# Shaping a minibinder against a bacterial CIA30 family protein

Target, a bacterial CIA30 family protein (possibly a single domain): MKYFLPLFILTSLLFGQDTTLVIKNGKIIYDFSSKNKLKGWNIVDDNVMGGWSRGSLRLDSKGNGVFSGYISLKNYGGFSSIRYRSKRVDINEFEYIVLKIFGDNNYYQLRIKSSYYDRHVYVKQFYAKDEWQEVKIRIKSMQPQFRGRRLNMRNFDDNSFVELGILIGNKVEEDFSLLIDHILLK

Starting binder, 93 residues: DDDDDDDELDALADRDDLTDEERQEIAKRLWKRILKIAGGYEELDRLLRQFLEQQGEDPNQLHDILIGYNENPRDYLEFLKELKRFVRRERRR

Folding the sequences together gives this model.
């Protein structure tokens, strides 16, 4: 009796963590559901250029990261972003960055950098519907940009990146809310 | 007095041992200083657009240009120092 009771409890725990089992098919970049702090995340708002947009990143009670706030166009503003810095992320075995998100029917940008000292960034815009969804972004489709312009360069073609960011900046004043369960490579 | 503060701020911005967070704080200070030298947002808007044209940039894309600058905090600090020098010269004329 007691030897089978631990097995049933363990099995029930594993079934109660079904979302974790789905995630195991890829390499985790960041999983908000397994964290109790936001180490490595920084908020970059347009106040670095005198703007009044305000974003925040917090954990909710369901294990989501909540990127939310307000976009103001005052004083040359109009964006909010969060940036995750990790040790270099090796992508040789993967084609996609996958975001498990619940959005607000708004456009966001995924941004990655190959090196901290690069002047350019690789960008892909995505639409975040107001439902839970997986957004798959083909890494080699990400376009190099410098000062808001597409460079005449290859799309992303490095073996790794050192920073991942999510930005909202749609040239309108708006509230925004993006829930993020996890970010992984596939 | 103001010149001394500008020299200290420029020297701070030129340090190699800064974190990106520190560069972001310096950028906020540079921007406030530029606004003060310009005399307000209306005049800063005019001067900033003029500066961008001289750099070969399209002032109508100002929002995207400034977002792009923030991808490299060191590059952004250099831009702000150059802008401050430009605004100071134009205000003396």
């Amino acid at each position: 009796m007691k030897y089978f009771l631990p097995l049933f409890i363990l099995t029930s725990l594993l079934f109660g963590q079904d979302t974790t089992l789905v995630i195991k098919n890829g390499k985790i970049i960041y999983d908000f559901s397994s964290k109790n702090k936001l180490k490595g995340w920084n908020i970059v708002d347009d106040n670095v250029m005198g703007g009044w947009s305000r974003g925040s990143l917090r954990l909710d009670s369901k294990g989501n990261g909540v990127f939310s706030g307000y976009i103001s166009l005052k004083n040359y503003g109009g964006f909010s972003s969060i940036r995750y810095r990790s040790k270099r992320v090796d992508i040789n075995e993967f084609e996609y960055i996958v975001l498990k998100i619940f959005g607000d029917n708004n456009y966001y940008q995924l941004r990655i950098k190959s090196s901290y000292y690069d002047r350019h960034v690789y960008v892909k815009q995505f639409y975040a519907k107001d439902e839970w969804q997986e957004v798959k972004i083909r890494i080699k489709s990400m376009q190099p940009q410098f000062r808001g312009r597409r460079l005449n360069m290859r799309n992303f073609d490095d073996n790794s990146f050192v920073e991942l960011g999510i930005l909202i900046g749609n040239k309108v004043e708006e509230d925004f809310s993006l829930l993020i369960d996890h970010i992984l490579l596939k | 007095d103001d010149d001394d503060d500008d020299d200290e701020l420029d020297a701070l911005a030129d340090r190699d041992d800064l974190t990106d967070e520190e560069r972001q704080e310096i950028a906020k200070r540079l921007w406030k200083r530029i606004l003060k030298i310009a005399g307000g947002y209306e005049e800063l808007d005019r001067l900033l657009r003029q500066f961008l044209e001289q750099q070969g940039e399209d002032p109508n894309q100002l929002h995207d240009i400034l977002i792009g600058y923030n991808e490299n905090p060191r590059d952004y600090l250099e831009f702000l120092k150059e802008l401050k020098r430009f605004v100071r010269r134009e205000r003396r004329r």

The site combined a hydrophobic patch of the target (Val44, Val48, Met49 and Phe79), a loop bearing Tyr76, and basic residues including Arg111, Arg119, Arg147 and Lys171. The binder met it mainly through helices 2 to 5.

All structures and changes in binding described here were predicted by computation, not measured. Each design was compared with the baseline, the best sequence so far, and every swap was made in the binder.

## Design 1

The mutant combining leucine 62 to isoleucine, histidine 63 to glutamine and phenylalanine 79 to methionine was expected to bind more avidly than the starting binder. Gln63 traded histidine's packing against target Gly78 and Lys171 for a hydrogen bond to the target's Gly77 backbone. Ile62 still rested on target Tyr76, and binder position 79 remained without a lasting contact. The new bond may have helped, but no swap was tested alone. All three were carried forward.

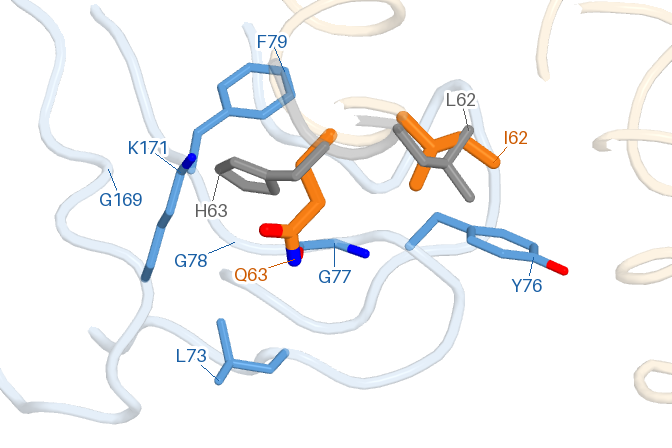
Histidine 63 to glutamine and leucine 62 to isoleucine, with old side chains gray, new ones orange, and target residues including Tyr76, Gly77 and Lys171 blue. The close-ups each come from a single predicted structure, whose polar contacts are dashed; a bond that most other predictions lack is treated as absent in the text.

## Design 2

With glutamine 61 to asparagine and asparagine 70 to leucine, the binder was predicted to outperform the baseline. Leu70 kept the backbone hydrogen bond to target Arg83 and added packing against target Val48 and Phe79. Position 61 had no stable contact in either form, so matching a nonpolar side chain to a nonpolar patch seemed the likelier cause. Both swaps joined the baseline.

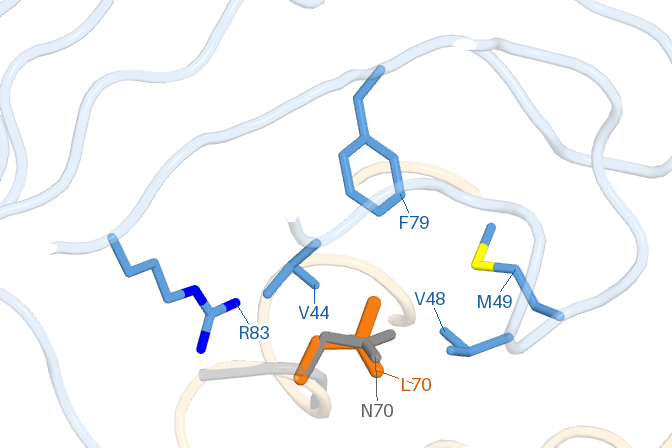
Asparagine 70 to leucine, with target Val48, Phe79 and Arg83.

## Design 3

Together, glutamine 24 to arginine and glutamate 57 to aspartate were predicted to be neutral for binding. Arg24 extended its packing from target Val48 to Val44 but brought positive charge near target Arg83, effects that may have cancelled. Asp57 preserved the salt bridge to target Arg149. Neither was kept.

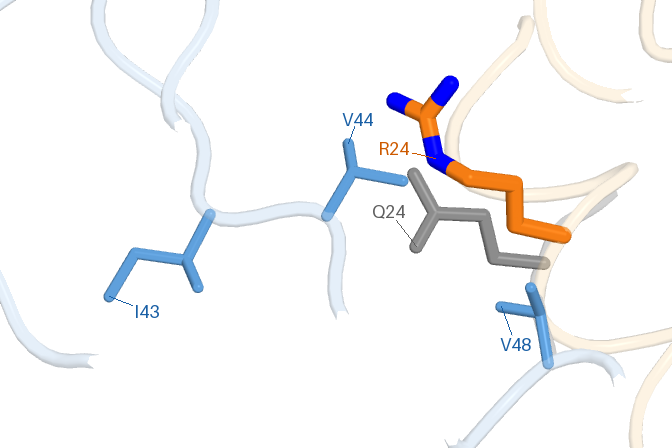
Glutamine 24 to arginine, with target Ile43, Val44 and Val48.

## Design 4

On changing isoleucine 65 to aspartate and aspartate 75 to tyrosine, modelled affinity slipped. Asp65 turned a glancing contact with target Arg147 into a salt bridge. Tyr75 lay against target Arg119 and Phe146 but surrendered aspartate's bridges to Arg119 and Arg147, perhaps the greater loss. The baseline stood.

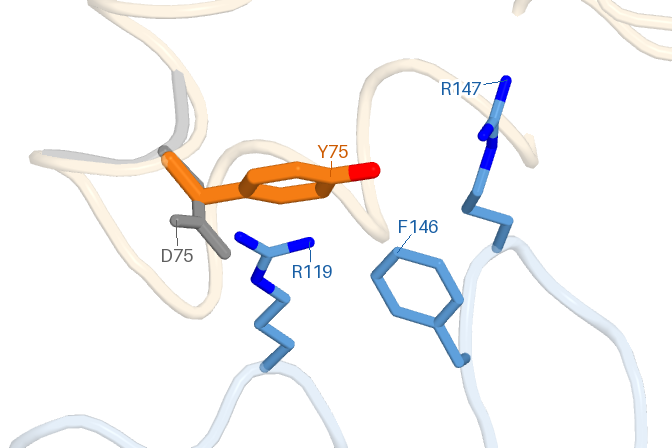
Aspartate 75 to tyrosine, with target Arg119, Phe146 and Arg147.

## Design 5

Isoleucine 65 to tyrosine with tyrosine 76 to valine gave a far poorer predicted binder than the baseline. Tyr65 leaned more fully on target Arg147. However, the binder's Tyr76 had packed against target Val48 and hydrogen-bonded to its backbone, and valine did neither, presumably for want of reach and a hydroxyl. Both swaps were discarded.

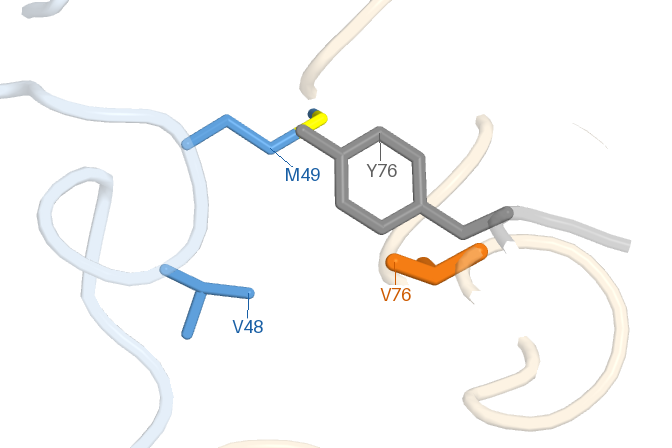
Binder tyrosine 76 to valine, with target Val48 and Met49.

## Design 6

The leucine 44 to glutamate, glutamate 71 to serine mutant was expected to bind less avidly than the baseline. Ser71 replaced the salt bridge to target Arg111 with a hydrogen bond and no longer reached target Val121. Position 44 lost a faint contact with target Tyr76. The missing charge pair was a plausible cause, and neither swap was retained.

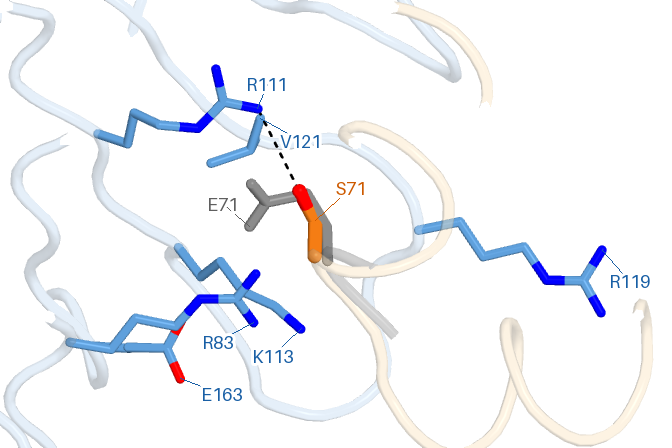
Glutamate 71 to serine, with target Arg111, Lys113 and Val121.

## Design 7

With aspartate 75 to glutamate and lysine 84 to arginine, the binder was predicted to perform like the baseline, which stayed in place. Glu75 maintained the bridges to target Arg119 and Arg147, suggesting that charge mattered more than length. Neither residue at 84 engaged the target steadily.

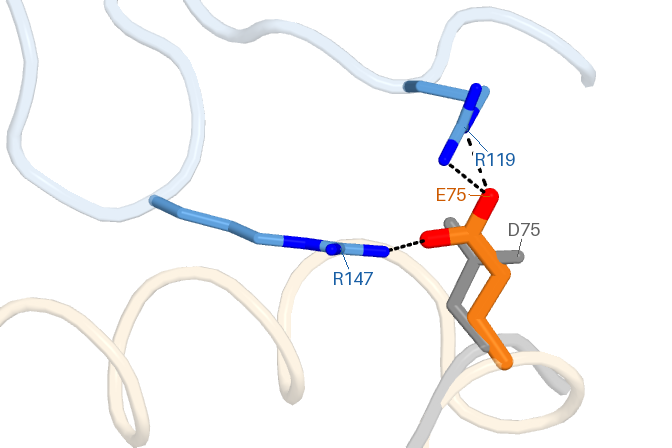
Aspartate 75 to glutamate, with target Arg119 and Arg147.

## Design 8

Glutamate 53 to lysine plus tyrosine 69 to glutamine was predicted to be detrimental. Tyr69 had both packed against and hydrogen-bonded to target Arg147, which glutamine only grazed. The binder's Leu70 and Glu71 also lost contacts, so the ring may have steadied this part of helix 4. Position 53 stayed off the interface. The pair was dropped.

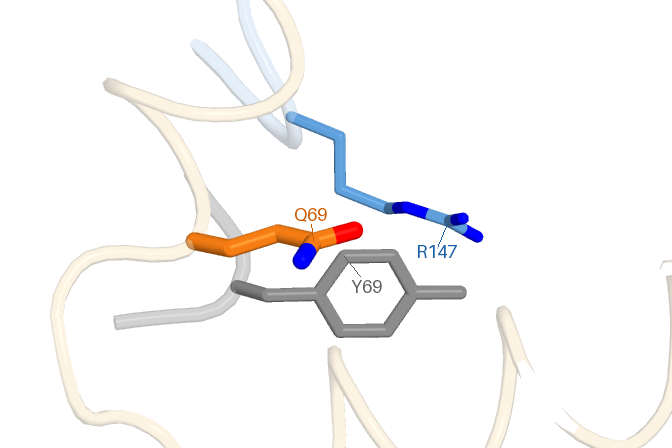
Tyrosine 69 to glutamine, with target Arg147.

## Design 9

On changing glutamate 21 to methionine and tyrosine 41 to serine, computed affinity was preserved. Met21 settled against target Asn42, which glutamate had merely brushed, while Ser41 gave up packing on target Asn75 and only skimmed target Tyr76. Gain and loss may have balanced, or both were minor. Neither swap was adopted.

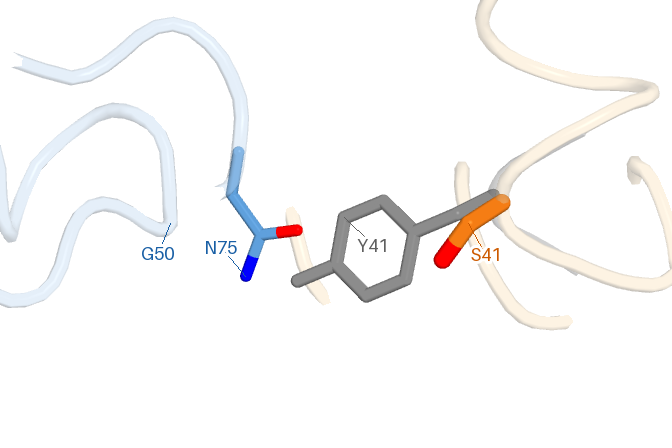
Tyrosine 41 to serine, with target Gly50 and Asn75.

## Design 10

Leucine 48 to valine with isoleucine 62 to phenylalanine gave a poorer predicted binder. Both original residues had rested on target Tyr76. Phe62 still did, but the shorter valine lost touch, suggesting that the fit around this ring was sensitive to size. The baseline was unchanged.

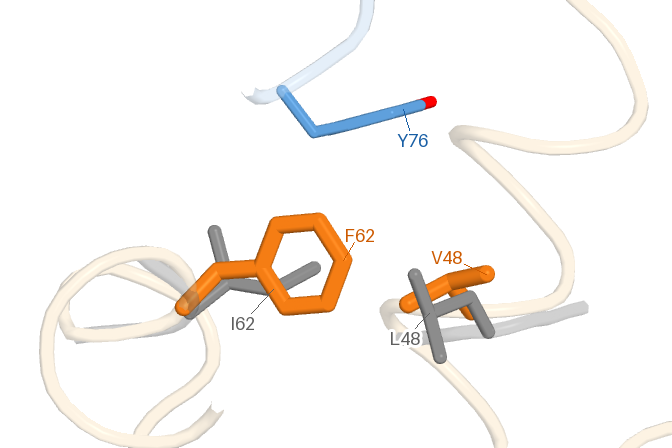
Isoleucine 62 to phenylalanine and leucine 48 to valine, with target Tyr76.

## Design 11

The glycine 56 to glutamine, glutamate 57 to tyrosine mutant was expected to bind much as the baseline did. Tyr57 exchanged a salt bridge to target Arg149 for packing and a hydrogen bond with target Arg147, apparently an even trade. Position 56 made no persistent contact either way. Neither swap was kept.

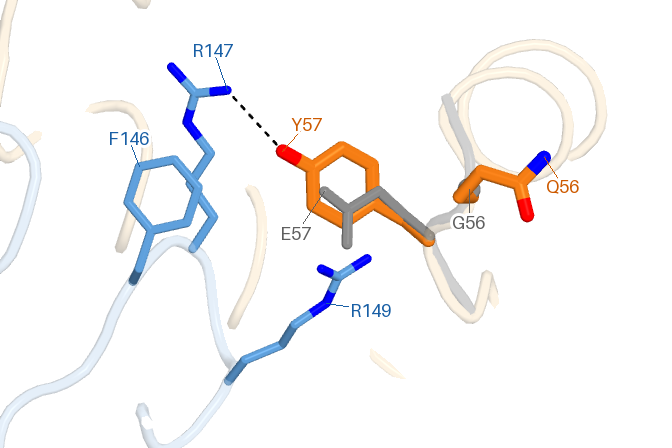
Glutamate 57 to tyrosine and glycine 56 to glutamine, with target Phe146, Arg147 and Arg149.

## Design 12

With lysine 28 to leucine and leucine 48 to tryptophan, the binder was predicted to underperform the baseline. Leu28 held on to target Val48 but lost target Asn47. Trp48 still met target Tyr76, though its bulk may have fitted less well. Either swap could have been responsible, and both were set aside.

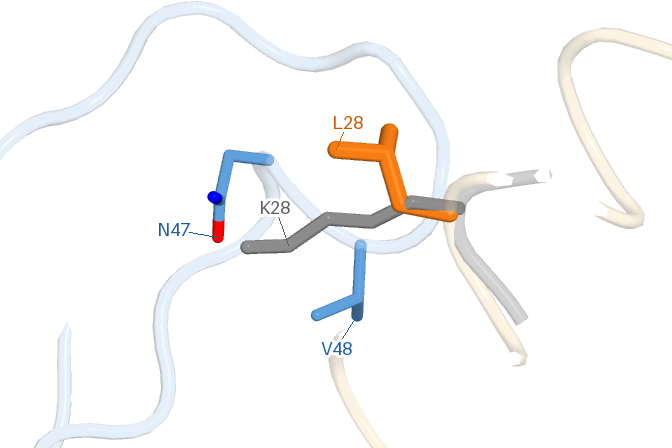
Lysine 28 to leucine, with target Asn47 and Val48.

## Design 13

Combined, glutamine 24 to aspartate, glutamine 63 to arginine and glutamate 71 to isoleucine were predicted to be detrimental. Asp24 stayed against target Val48, and Arg63 added contacts with target Leu73 and Tyr76. Ile71 packed against target Lys113, Arg119 and Val121 but could not form a salt bridge with Arg111. As with serine, losing the acid was a plausible cause. None was retained.

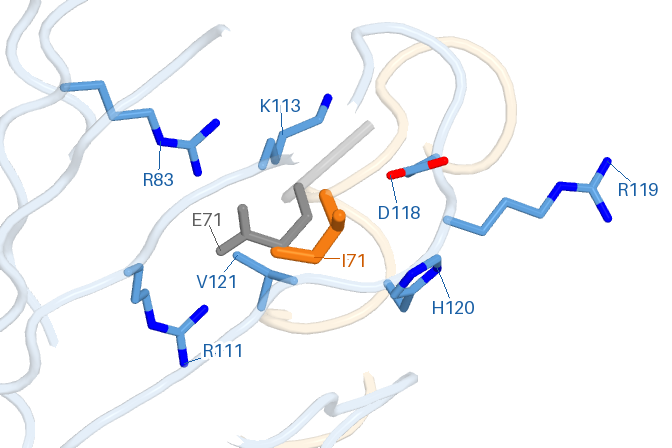
Glutamate 71 to isoleucine, with target Arg111, Lys113, Arg119 and Val121.

## Design 14

On changing glutamate 57 to histidine and isoleucine 67 to arginine, modelled affinity climbed. His57 gave up the bridge to target Arg149 and lay against target Arg147. Arg67 kept isoleucine's contact with target Phe79 and also reached target Leu167, despite the like charge of target Arg111 nearby. Elsewhere, binder Gln24 and Ala27 gained packing on the hydrophobic patch. Broader packing may have outweighed the electrostatic cost, and both swaps entered the baseline.

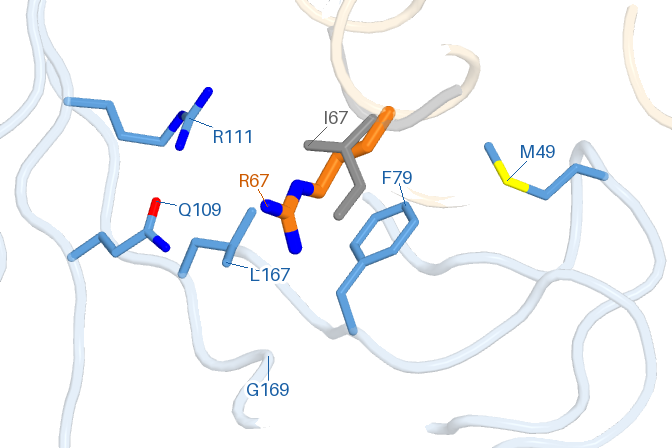
Isoleucine 67 to arginine, with target Phe79, Arg111 and Leu167.

## Design 15

Glutamine 24 to valine with aspartate 64 to asparagine gave a binder predicted to be on par with the new baseline. Val24 lost a hydrogen bond to the target's Ile43 backbone and most of its packing, while Asn64 lost the bridge to target Lys171. The contacts did not explain this tolerance. Neither swap was adopted.

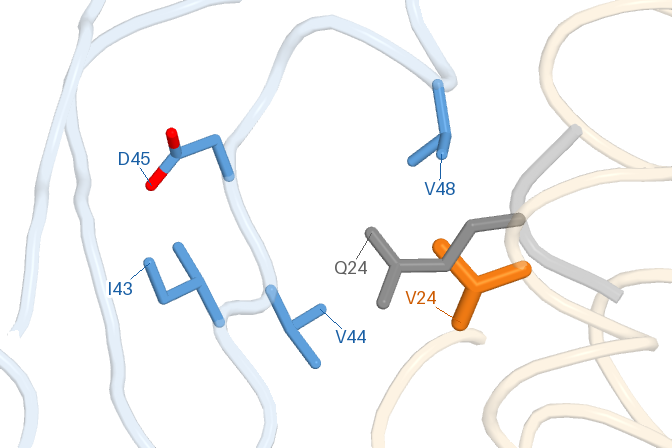
Glutamine 24 to valine, with target Ile43, Val44 and Val48.

## Design 16

The lysine 28 to alanine, tyrosine 69 to asparagine mutant was expected to bind far less avidly than the baseline. Ala28 scarcely reached lysine's partners, target Asn47 and Val48. Asn69 lost hold of target Arg147, as did the binder's Asp75. Weakening two parts of the interface at once may explain the large drop. Both swaps were discarded.

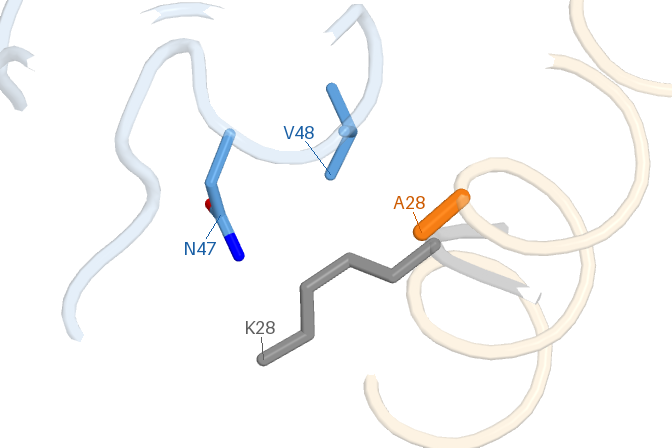
Lysine 28 to alanine, with target Asn47 and Val48.

## Design 17

With glutamine 63 to histidine and aspartate 64 to glutamate, the binder was predicted to perform like the baseline. Glu64 preserved the bridge to target Lys171. His63 exchanged glutamine's contacts with target Gly77 for packing on target Tyr76, suggesting that the hydrogen bond gained in Design 1 was replaceable. The baseline stood.

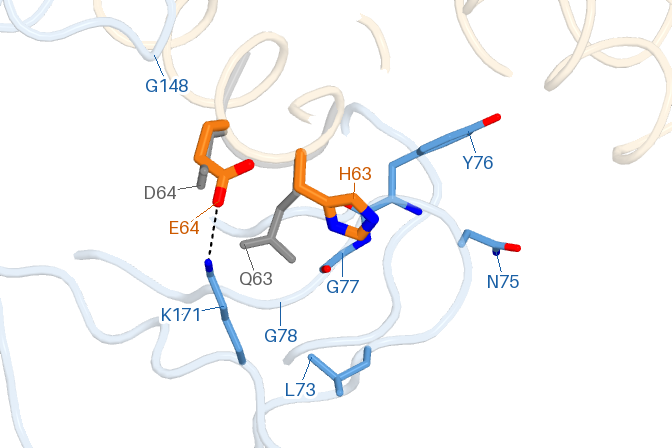
Glutamine 63 to histidine and aspartate 64 to glutamate, with target Tyr76, Gly77 and Lys171.

## What the predictions favored

Design 14 was the best overall, with a confidently modelled interface and far better predicted binding than the start. It had accumulated His57, Asn61, Ile62, Gln63, Arg67, Leu70 and Met79.

Final binder: DDDDDDDELDALADRDDLTDEERQEIAKRLWKRILKIAGGYEELDRLLRQFLEQQGHDPNNIQDILRGYLENPRDYLEMLKELKRFVRRERRR

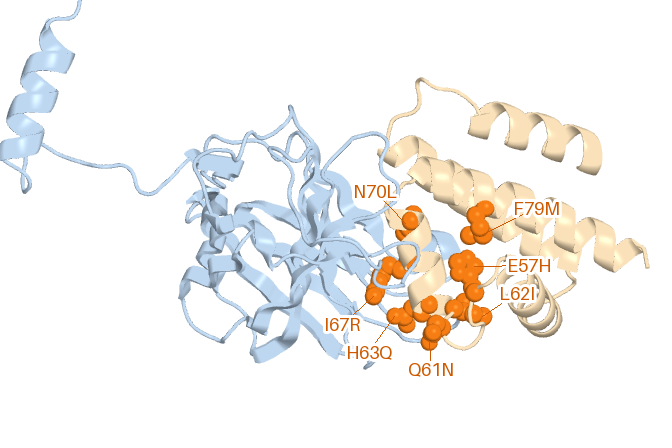
The final complex, with the target pale blue, the binder pale orange, and side chains that differ from the start as orange spheres.

Because swaps always came in groups, preferences at single positions remained inferences. The predictions favored broad coverage of the target's hydrophobic patch, with leucine at binder position 70, a long side chain at 67, lysine at 28 and tyrosine at 76. Around the target's Tyr76, they favored medium aliphatic residues at binder positions 48 and 62. Facing the target's arginines, they favored glutamate at 71, either acid at 75 and tyrosine at 69. Binder Trp31, Asp45 and Leu66 also lined the interface but were never varied.

Binder positions 21, 24, 41, 57, 63 and 64 each tolerated some change. The swaps to avoid, on these predictions, were those that removed the charge at 71 or 75, shortened the side chains at 28, 69 or 76, or resized Leu48. Both replacements of Ile65 also occurred in poorer designs, so a new contact was no guarantee of better predicted binding.